Target, a nuclear transport factor 2 family protein from Rhodobacterales: MLAADILQKFVDEMGEAVMRERFDDYRAGVRLPLDILTSVASLTVSTVEDLRGGFDDFTEMLRNRSVTDMIRVVMDAGFESPDCVVGIYETNLLSGDQHVVPPFYSKMWLCRSGDAWQATKIHNTTQDHRWPMLLSRVNPVQWPPKELIQ

Starting minibinder: MTEKEKKDYKKLIKYLKEFAKMLENGDYDYDKIKKLFDKMKKYSSVADDEIEGQLDWIEEYLEQLKELEELRKDFIQ

Predicted starting complex, target first:
């Protein structure tokens, strides 16, 4: 199976979990601790409780903006190892046929766990390091050290 | 519309035209685009809230594309 097919299937399933508000399905796709980065900060989600908080904030934001569809399109993907897929995908949040925000991009690391894949790290292109999950109960580390970025 | 507002509106239109020309020429220098957007936002108050919102939307999207280019370096030669 190609790395792009693995990542595309993964982000489609996670998007469906979010849109249907099925936390158990979403949680199954995450290996804690989960690192969420932007160019200016990182957030580490270490507990199921904090993950649930971010999930709930994300789903509330989608409802508040009347989002009807979340469409993700894989752009690049490769195996970093037999058990690690790294790739980049576009996220589109639509209310009907209108984008509610500009398309945004994520680099994601998936690690194999048996026959399943779990996200361990995400780097979002958004300017707000908390958007879209907010994660108000997680304290950020501002300006990640350069050795962590590499 | 006051004379000041007319002058500010003309400046906004000038900068919008400059932005369109940059896109046509494929000039994706982020620093130049950002400086031009700062000028457009300085005079955008004479337009309505919808125009101001559209400029904010486009600026955010351009910043996303800049970050995307950095992320894609591992995949593009």
């Amino acid at each position: 199976m190609l790395a792009a097919d693995i990542l595309q299937k993964f982000v489609d399933e996670m998007g469906e979990a979010v849109m249907r508000e099925r936390f158990d399905d979403y949680r199954a796709g995450v290996r804690l601790p989960l690192d969420i980065l932007t160019s200016v900060a990182s957030l580490t989600v270490s507990t199921v409780e904090d993950l649930r908080g971010g999930f709930d904030d994300f789903t509330e934001m989608l409802r508040n903006r009347s989002v009807t569809d979340m469409i993700r399109v894989v752009m690049d993907a490769g195996f970093e190892s037999p058990d690690c897929v790294v790739g980049i995908y576009e996220t589109n949040l639509l209310s009907g046929d209108q984008h509610v925000v500009p398309p945004f991009y994520s680099k994601m690391w998936l690690c194999r766990s048996g026959d399943a894949w779990q996200a361990t790290k995400i780097h979002n292109t958004t300017q707000d390091h908390r958007w879209p999950m907010l994660l108000s109960r997680v304290n950020p580390v501002q300006w990640p050290p350069k050795e962590l970025i590499q | 519309m006051t004379e000041k507002e007319k002058k500010d509106y003309k400046k906004l239109i000038k900068y919008l035209k400059e932005f369109a020309k940059m896109l046509e020429n494929g000039d994706y220098d982020y620093d130049k685009i950002k400086k031009l957007f700062d000028k457009m936002k300085k005079y955008s108050s004479v337009a309505d809230d919808e125009i101001e919102g559209q400029l904010d939307w486009i600026e955010e999207y351009l910043e996303q594309l800049k970050e995307l280019e950095e992320l894609r370096k591992d995949f593009i030669q």

All structures and changes in binding described here are a computational model's predictions, not measurements.

## Round 1

What does I13→M do in the binder's first helix?

It is predicted to be strongly advantageous, and the variant becomes the parent sequence. I13 had no stable contact, and methionine only grazes target L148. However, binder L16 and A20 now meet target W143, and binder L23 reaches target H99, so the benefit may come from how the whole helix settles.

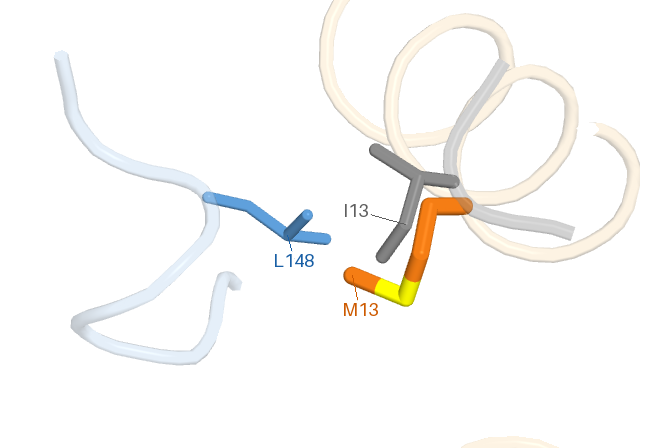
I13→M near target L148, with the old binder overlaid on the new pose, the old side chain gray, the new one orange and target residues blue. In every panel, a dashed line is a polar contact in that particular model; only those that persist from model to model count as bonds in the text.

## Round 2

How does the binder fare with L23→Y + Y61→I?

The pair is predicted to be damaging and is dropped. Y23 adds a hydrogen bond to target H99 but loses target P103. On the third helix, I61 keeps only target P102, giving up P103 and the hydrogen bond to target Y105. Either edit could be responsible.

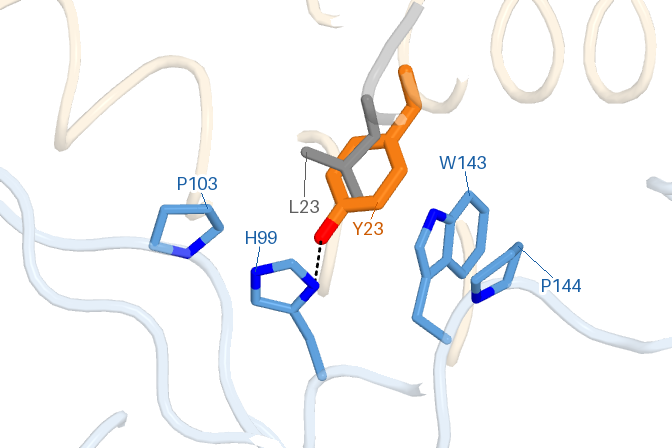
L23→Y with target H99, P103, W143 and P144.

## Round 3

What follows from F19→H + E60→R + Q64→S?

The parent sequence stays, as these edits are predicted to be damaging. H19 still touches target W143. R60 trades a hydrogen bond to target S136 for a potentially repulsive position near target R137. The short S64 still bonds to target T125 but no longer reaches target F104, Y105 or T126.

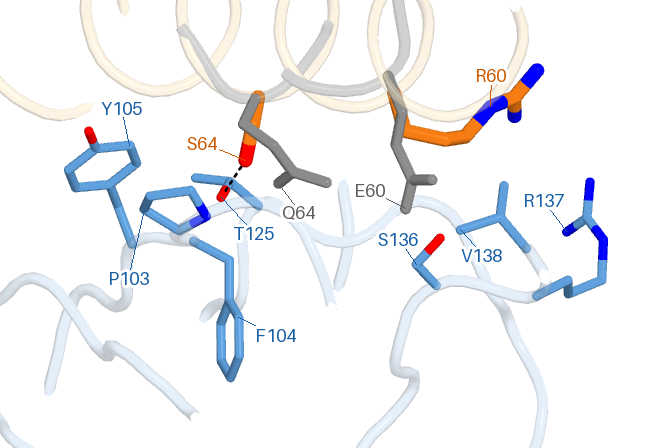
Q64→S and E60→R with target F104, Y105, T125, S136 and R137.

## Round 4

What is the effect of Y28→R + W57→F?

This combination is predicted to be advantageous and joins the parent sequence. In a binder loop, Y28 touched only target M75; arginine keeps that contact, forms a salt bridge with target E90 and hydrogen-bonds to target Y105. F57 loses tryptophan's bond to the target V141 backbone but retains target H99, V101, P102 and W143. The new polar contacts are a plausible cause, though neither edit is tested alone.

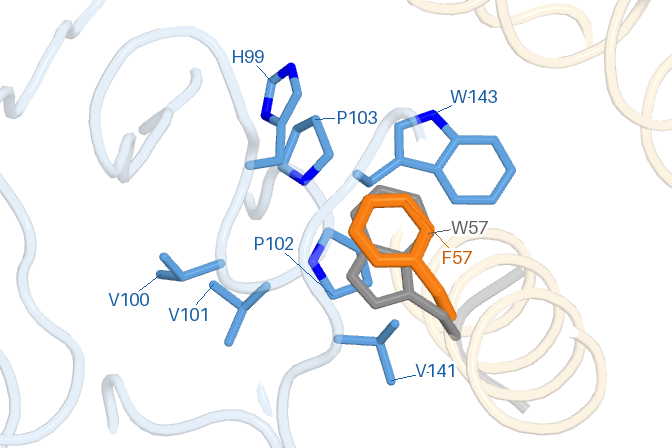
W57→F with target H99, V101, P102, V141 and W143.

## Round 5

How does R28→Y + Q54→F + I58→K compare?

It is predicted to be damaging and is discarded. Y28 gives up arginine's salt bridge and hydrogen bond. F54 stays against target W143, but K58 loses the contact isoleucine made with that ring, perhaps because a charged side chain suits it poorly.

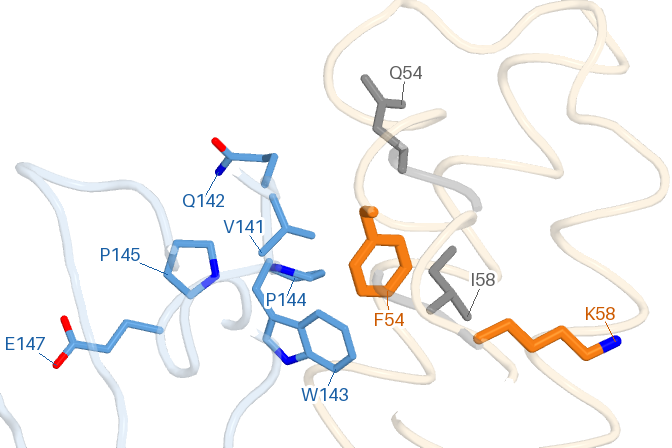
Q54→F and I58→K with target W143, P144 and P145.

## Round 6

Does E63→F make a difference?

The edit is predicted to be tolerated and is not kept. Glutamate only brushed target Q127, whereas phenylalanine rests against it. Covering this polar loop residue seems to offer little.

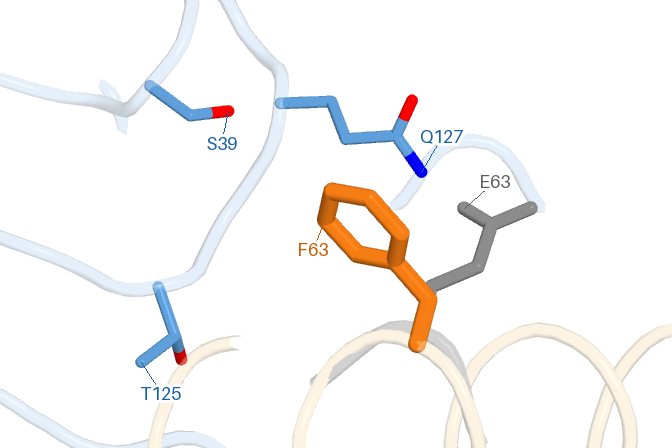
E63→F with target S39, T125 and Q127.

## Round 7

What about E63→L?

Leucine is predicted to be tolerated, and the parent sequence is unchanged. The faint contact with target Q127 disappears at no evident cost, suggesting that binder position 63 is peripheral.

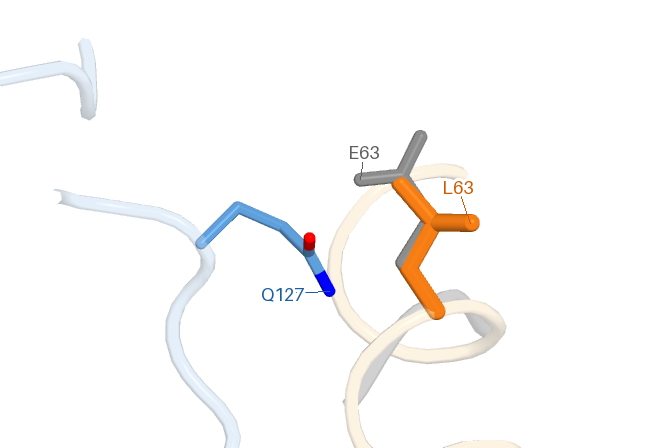
E63→L with target Q127.

## Round 8

What happens with F57→Y?

The added hydroxyl is predicted to be damaging, so F57 stays. Tyrosine keeps target V101 and P102 but loses H99 and W143. A polar tip probably fits poorly here and shifts the ring away from those aromatic partners.

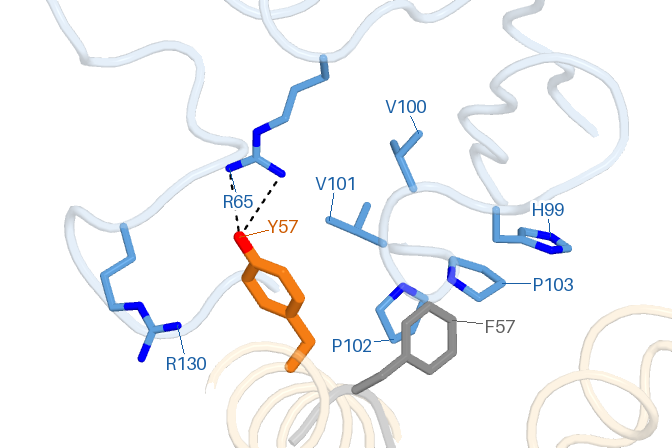
F57→Y with target H99, V101, P102 and P103.

## Round 9

Where does Y9→F + Y61→D + L71→Y lead?

The set is predicted to be severely damaging and is rejected. The model cannot place this binder reliably, so only the old contacts offer clues. Y9 had no consistent partner, Y61 lay on target P102, P103 and Y105, and L71 met target K107, H123 and T125. Replacing the ring at 61 with a small charged group is one likely problem.

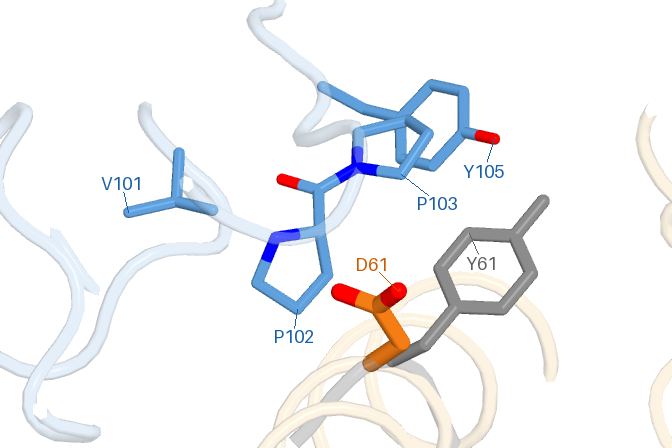
Y61→D overlaid on the earlier pose, with target P102, P103 and Y105.

## Round 10

How do the hydrophobic swaps L65→M + L68→V + F75→I perform?

Together they are predicted to be damaging, and none is kept. M65 still meets target Y105, V68 exchanges target M75 for I88, and I75 retains phenylalanine's partners while adding target K107. Binder R28 loses its packing against target M75 and Y105. Shape may matter here beyond hydrophobicity.

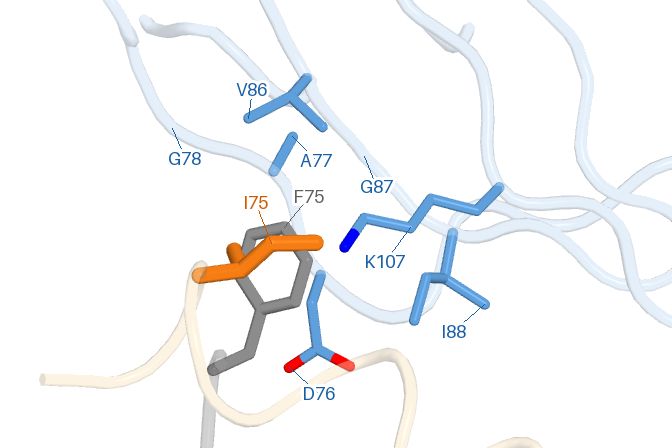
F75→I with target D76, A77, V86, I88 and K107.

## Round 11

What comes of R28→W + F57→Q + E60→T?

These edits are predicted to be damaging and are set aside. Neither W28 nor T60 holds a lasting contact, so the salt bridge to target E90 and the packing on target V138 both go. Q57 loses target H99 and V101, consistent with that patch preferring a nonpolar ring.

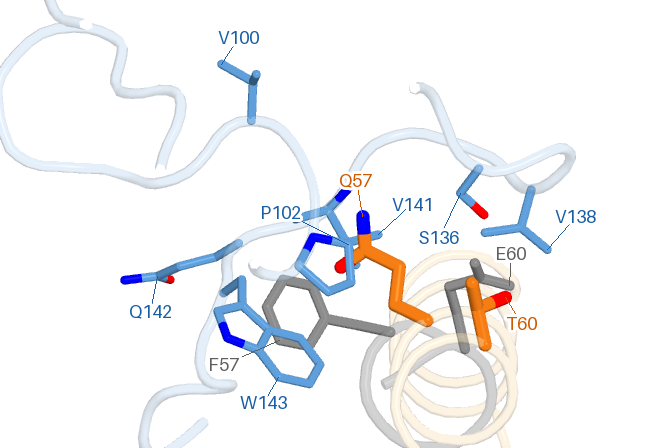
F57→Q and E60→T with target P102, V138, V141 and W143.

## Round 12

What does Y9→K + R28→Q + Q54→G change?

The trio is predicted to be tolerated and is not carried forward. Q28 loses the salt bridge to target E90 but still bonds to target Y105. G54 only skims target W143 and P145, where glutamine packed. K9 gains a salt bridge to target E147, which may offset the losses.

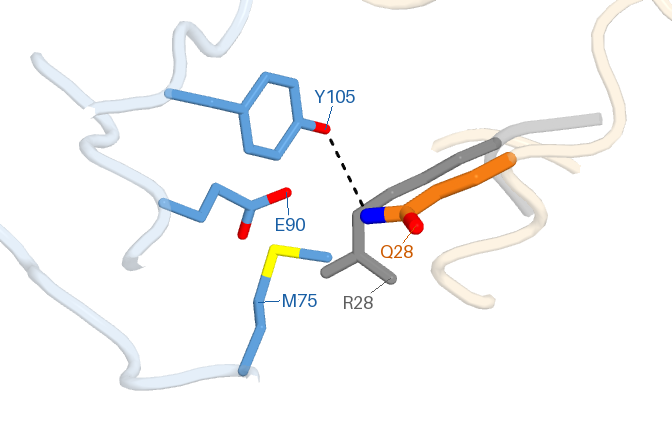
R28→Q with target M75, E90 and Y105.

## Round 13

How does L23→F + Q54→G + E60→R fare?

The parent sequence remains, with this set predicted to be tolerated. F23 keeps leucine's partners, target H99, P103 and W143. G54 pulls back from target W143 and P145, and R60 from target P102 and V138. Arginine at 60 is therefore not always costly.

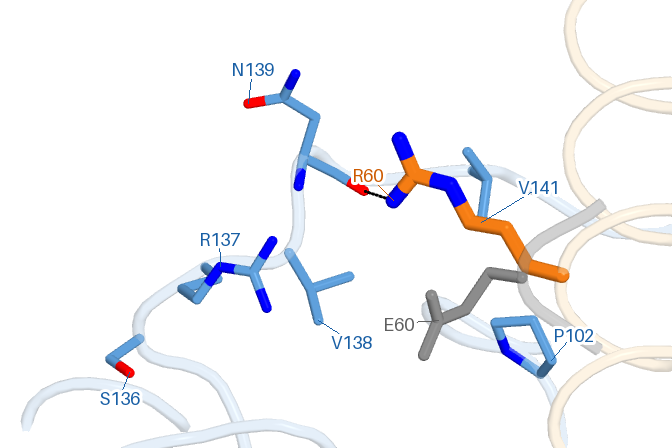
E60→R with target P102, R137 and V138.

## Round 14

What results from L16→F + L65→E?

The pair is predicted to be highly damaging and is dropped. F16 trades target W143 for P145, and binder L23 loses target H99 and P103. E65 hydrogen-bonds to target Y105 but puts a charge where leucine lay against the ring. A displaced first helix or a partly buried charge could explain the loss.

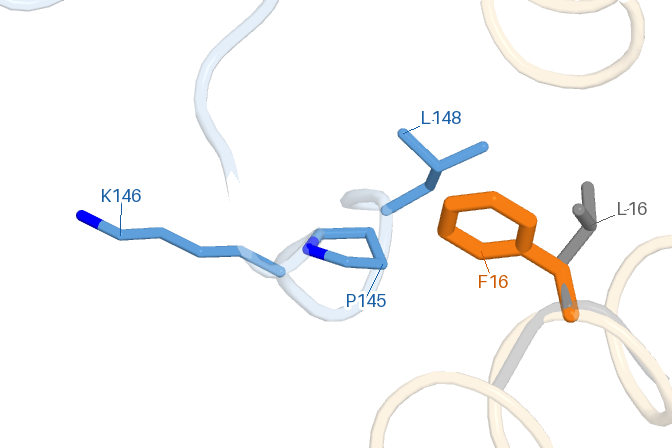
L16→F with target P145, K146 and L148, the old binder overlaid on the new pose.

## Round 15

Does E67→Y alter the prediction?

It is predicted to be tolerated, and E67 stays. Tyrosine keeps glutamate's contact with target T125 and adds target S39 and Q127. As at binder position 63, a ring on this polar surface appears to earn little.

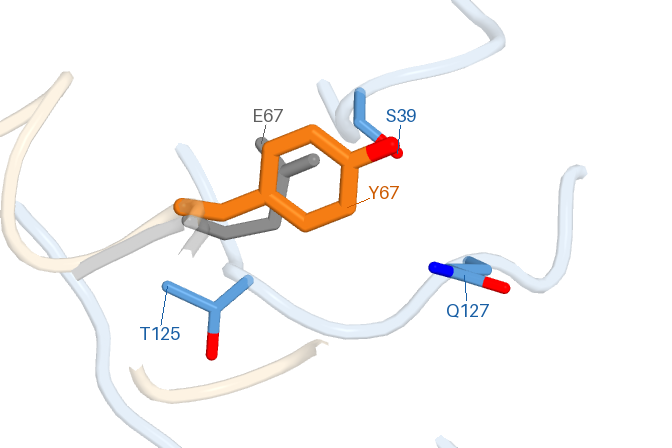
E67→Y with target S39, T125 and Q127.

## Round 16

What is the effect of Q54→G + E60→Y + Q64→N?

The set is predicted to be advantageous and enters the parent sequence. G54 loosens the contact with target W143 and P145. Y60 keeps target P102 and exchanges V138 for R137, whose flat charged group can suit an aromatic neighbor. N64 bonds to the target P103 backbone instead of T125 and T126, still touching F104 and Y105. Since G54 also appeared in two neutral sets, the other edits are likelier contributors, though neither is isolated.

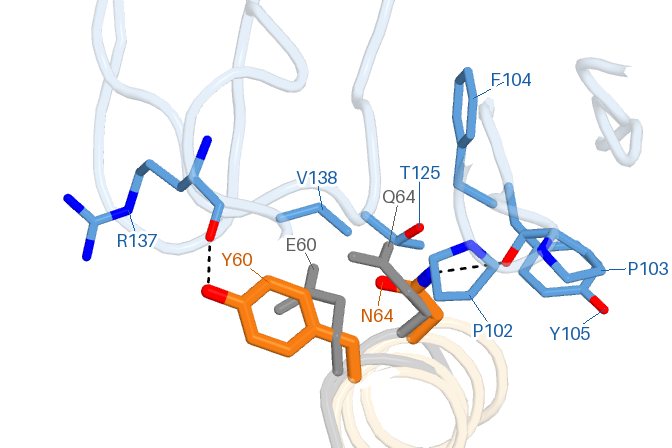
Q64→N and E60→Y with target P102, P103, F104, Y105 and R137.

## Round 17

How does A20→D + D48→S + Y60→L compare?

The combination is predicted to be tolerated and is not adopted. D20 adds a hydrogen bond to target W143. In a binder loop, S48 replaces a like-charge approach to target E147 with a hydrogen bond. L60 keeps target P102 but loses R137, so gains and losses may cancel.

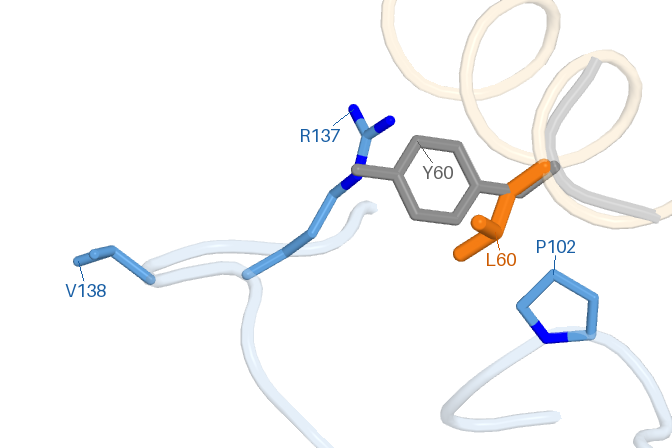
Y60→L with target P102, R137 and V138.

## Round 18

What follows from F19→Y + Y60→D + F75→V?

These edits are predicted to be very damaging and are discarded, despite a new salt bridge between D60 and target R137. Y19 largely slips off target W143, and the smaller V75 loses target A77 and V86. Weaker packing at these separate sites probably outweighs the charge pair.

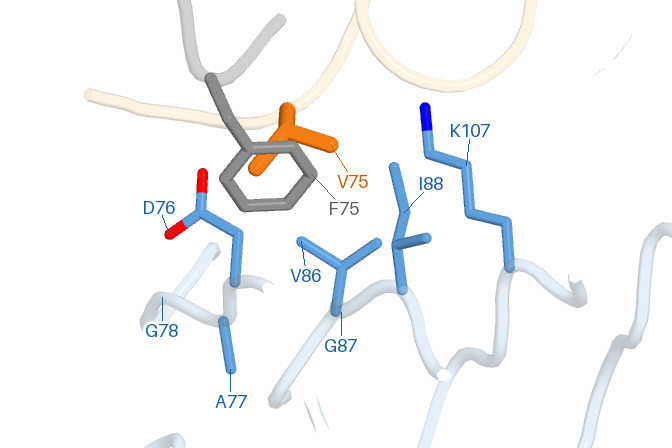
F75→V with target D76, A77, V86 and I88.

## Round 19

What does F19→L + L65→Y + F75→A do?

The set is predicted to be severely damaging and is rejected. No reliable pose emerges, so the cause is uncertain. The edits remove the ring facing target W143, add bulk against target Y105 and strip away the side chain covering target A77, V86 and I88.

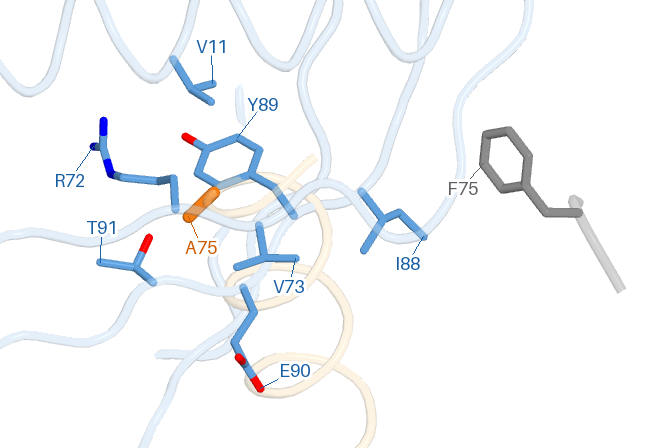
F75→A overlaid on the earlier pose, with target V73, I88 and E90.

## What the predictions favor

The best design comes from round 16 and carries I13→M + Y28→R + Q54→G + W57→F + E60→Y + Q64→N. It is predicted to bind far better than the start, with a confidently modelled interface.

Its sequence: MTEKEKKDYKKLMKYLKEFAKMLENGDRDYDKIKKLFDKMKKYSSVADDEIEGGLDFIEYYLENLKELEELRKDFIQ

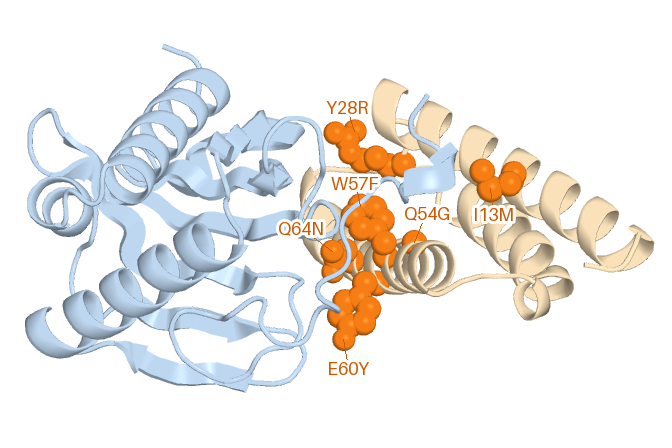
The final complex, with the target pale blue, the binder pale orange and the changed side chains as orange spheres.

The predictions favor nonpolar cover for target W143 and L148, supplied by binder M13, L16, F19, L23 and I58. Along the target loop from H99 to P103, they favor phenylalanine at binder position 57 and tyrosine at 61, with Y60 and N64 alongside. Around target M75, E90 and Y105, they favor leucines at 65 and 68 and a long hydrogen-bond donor such as arginine at 28. Binder F75 covers the target strands at A77, V86 and I88, flanked by salt bridges from binder R72 and D74 to target D76 and K107.

Binder positions 63 and 67 appear permissive. The clearest edit to avoid is tyrosine at 57. With less certainty, because these edits came in groups, the predictions also disfavor shrinking F75, replacing F19 or Y61, and placing charges at 58 or 65.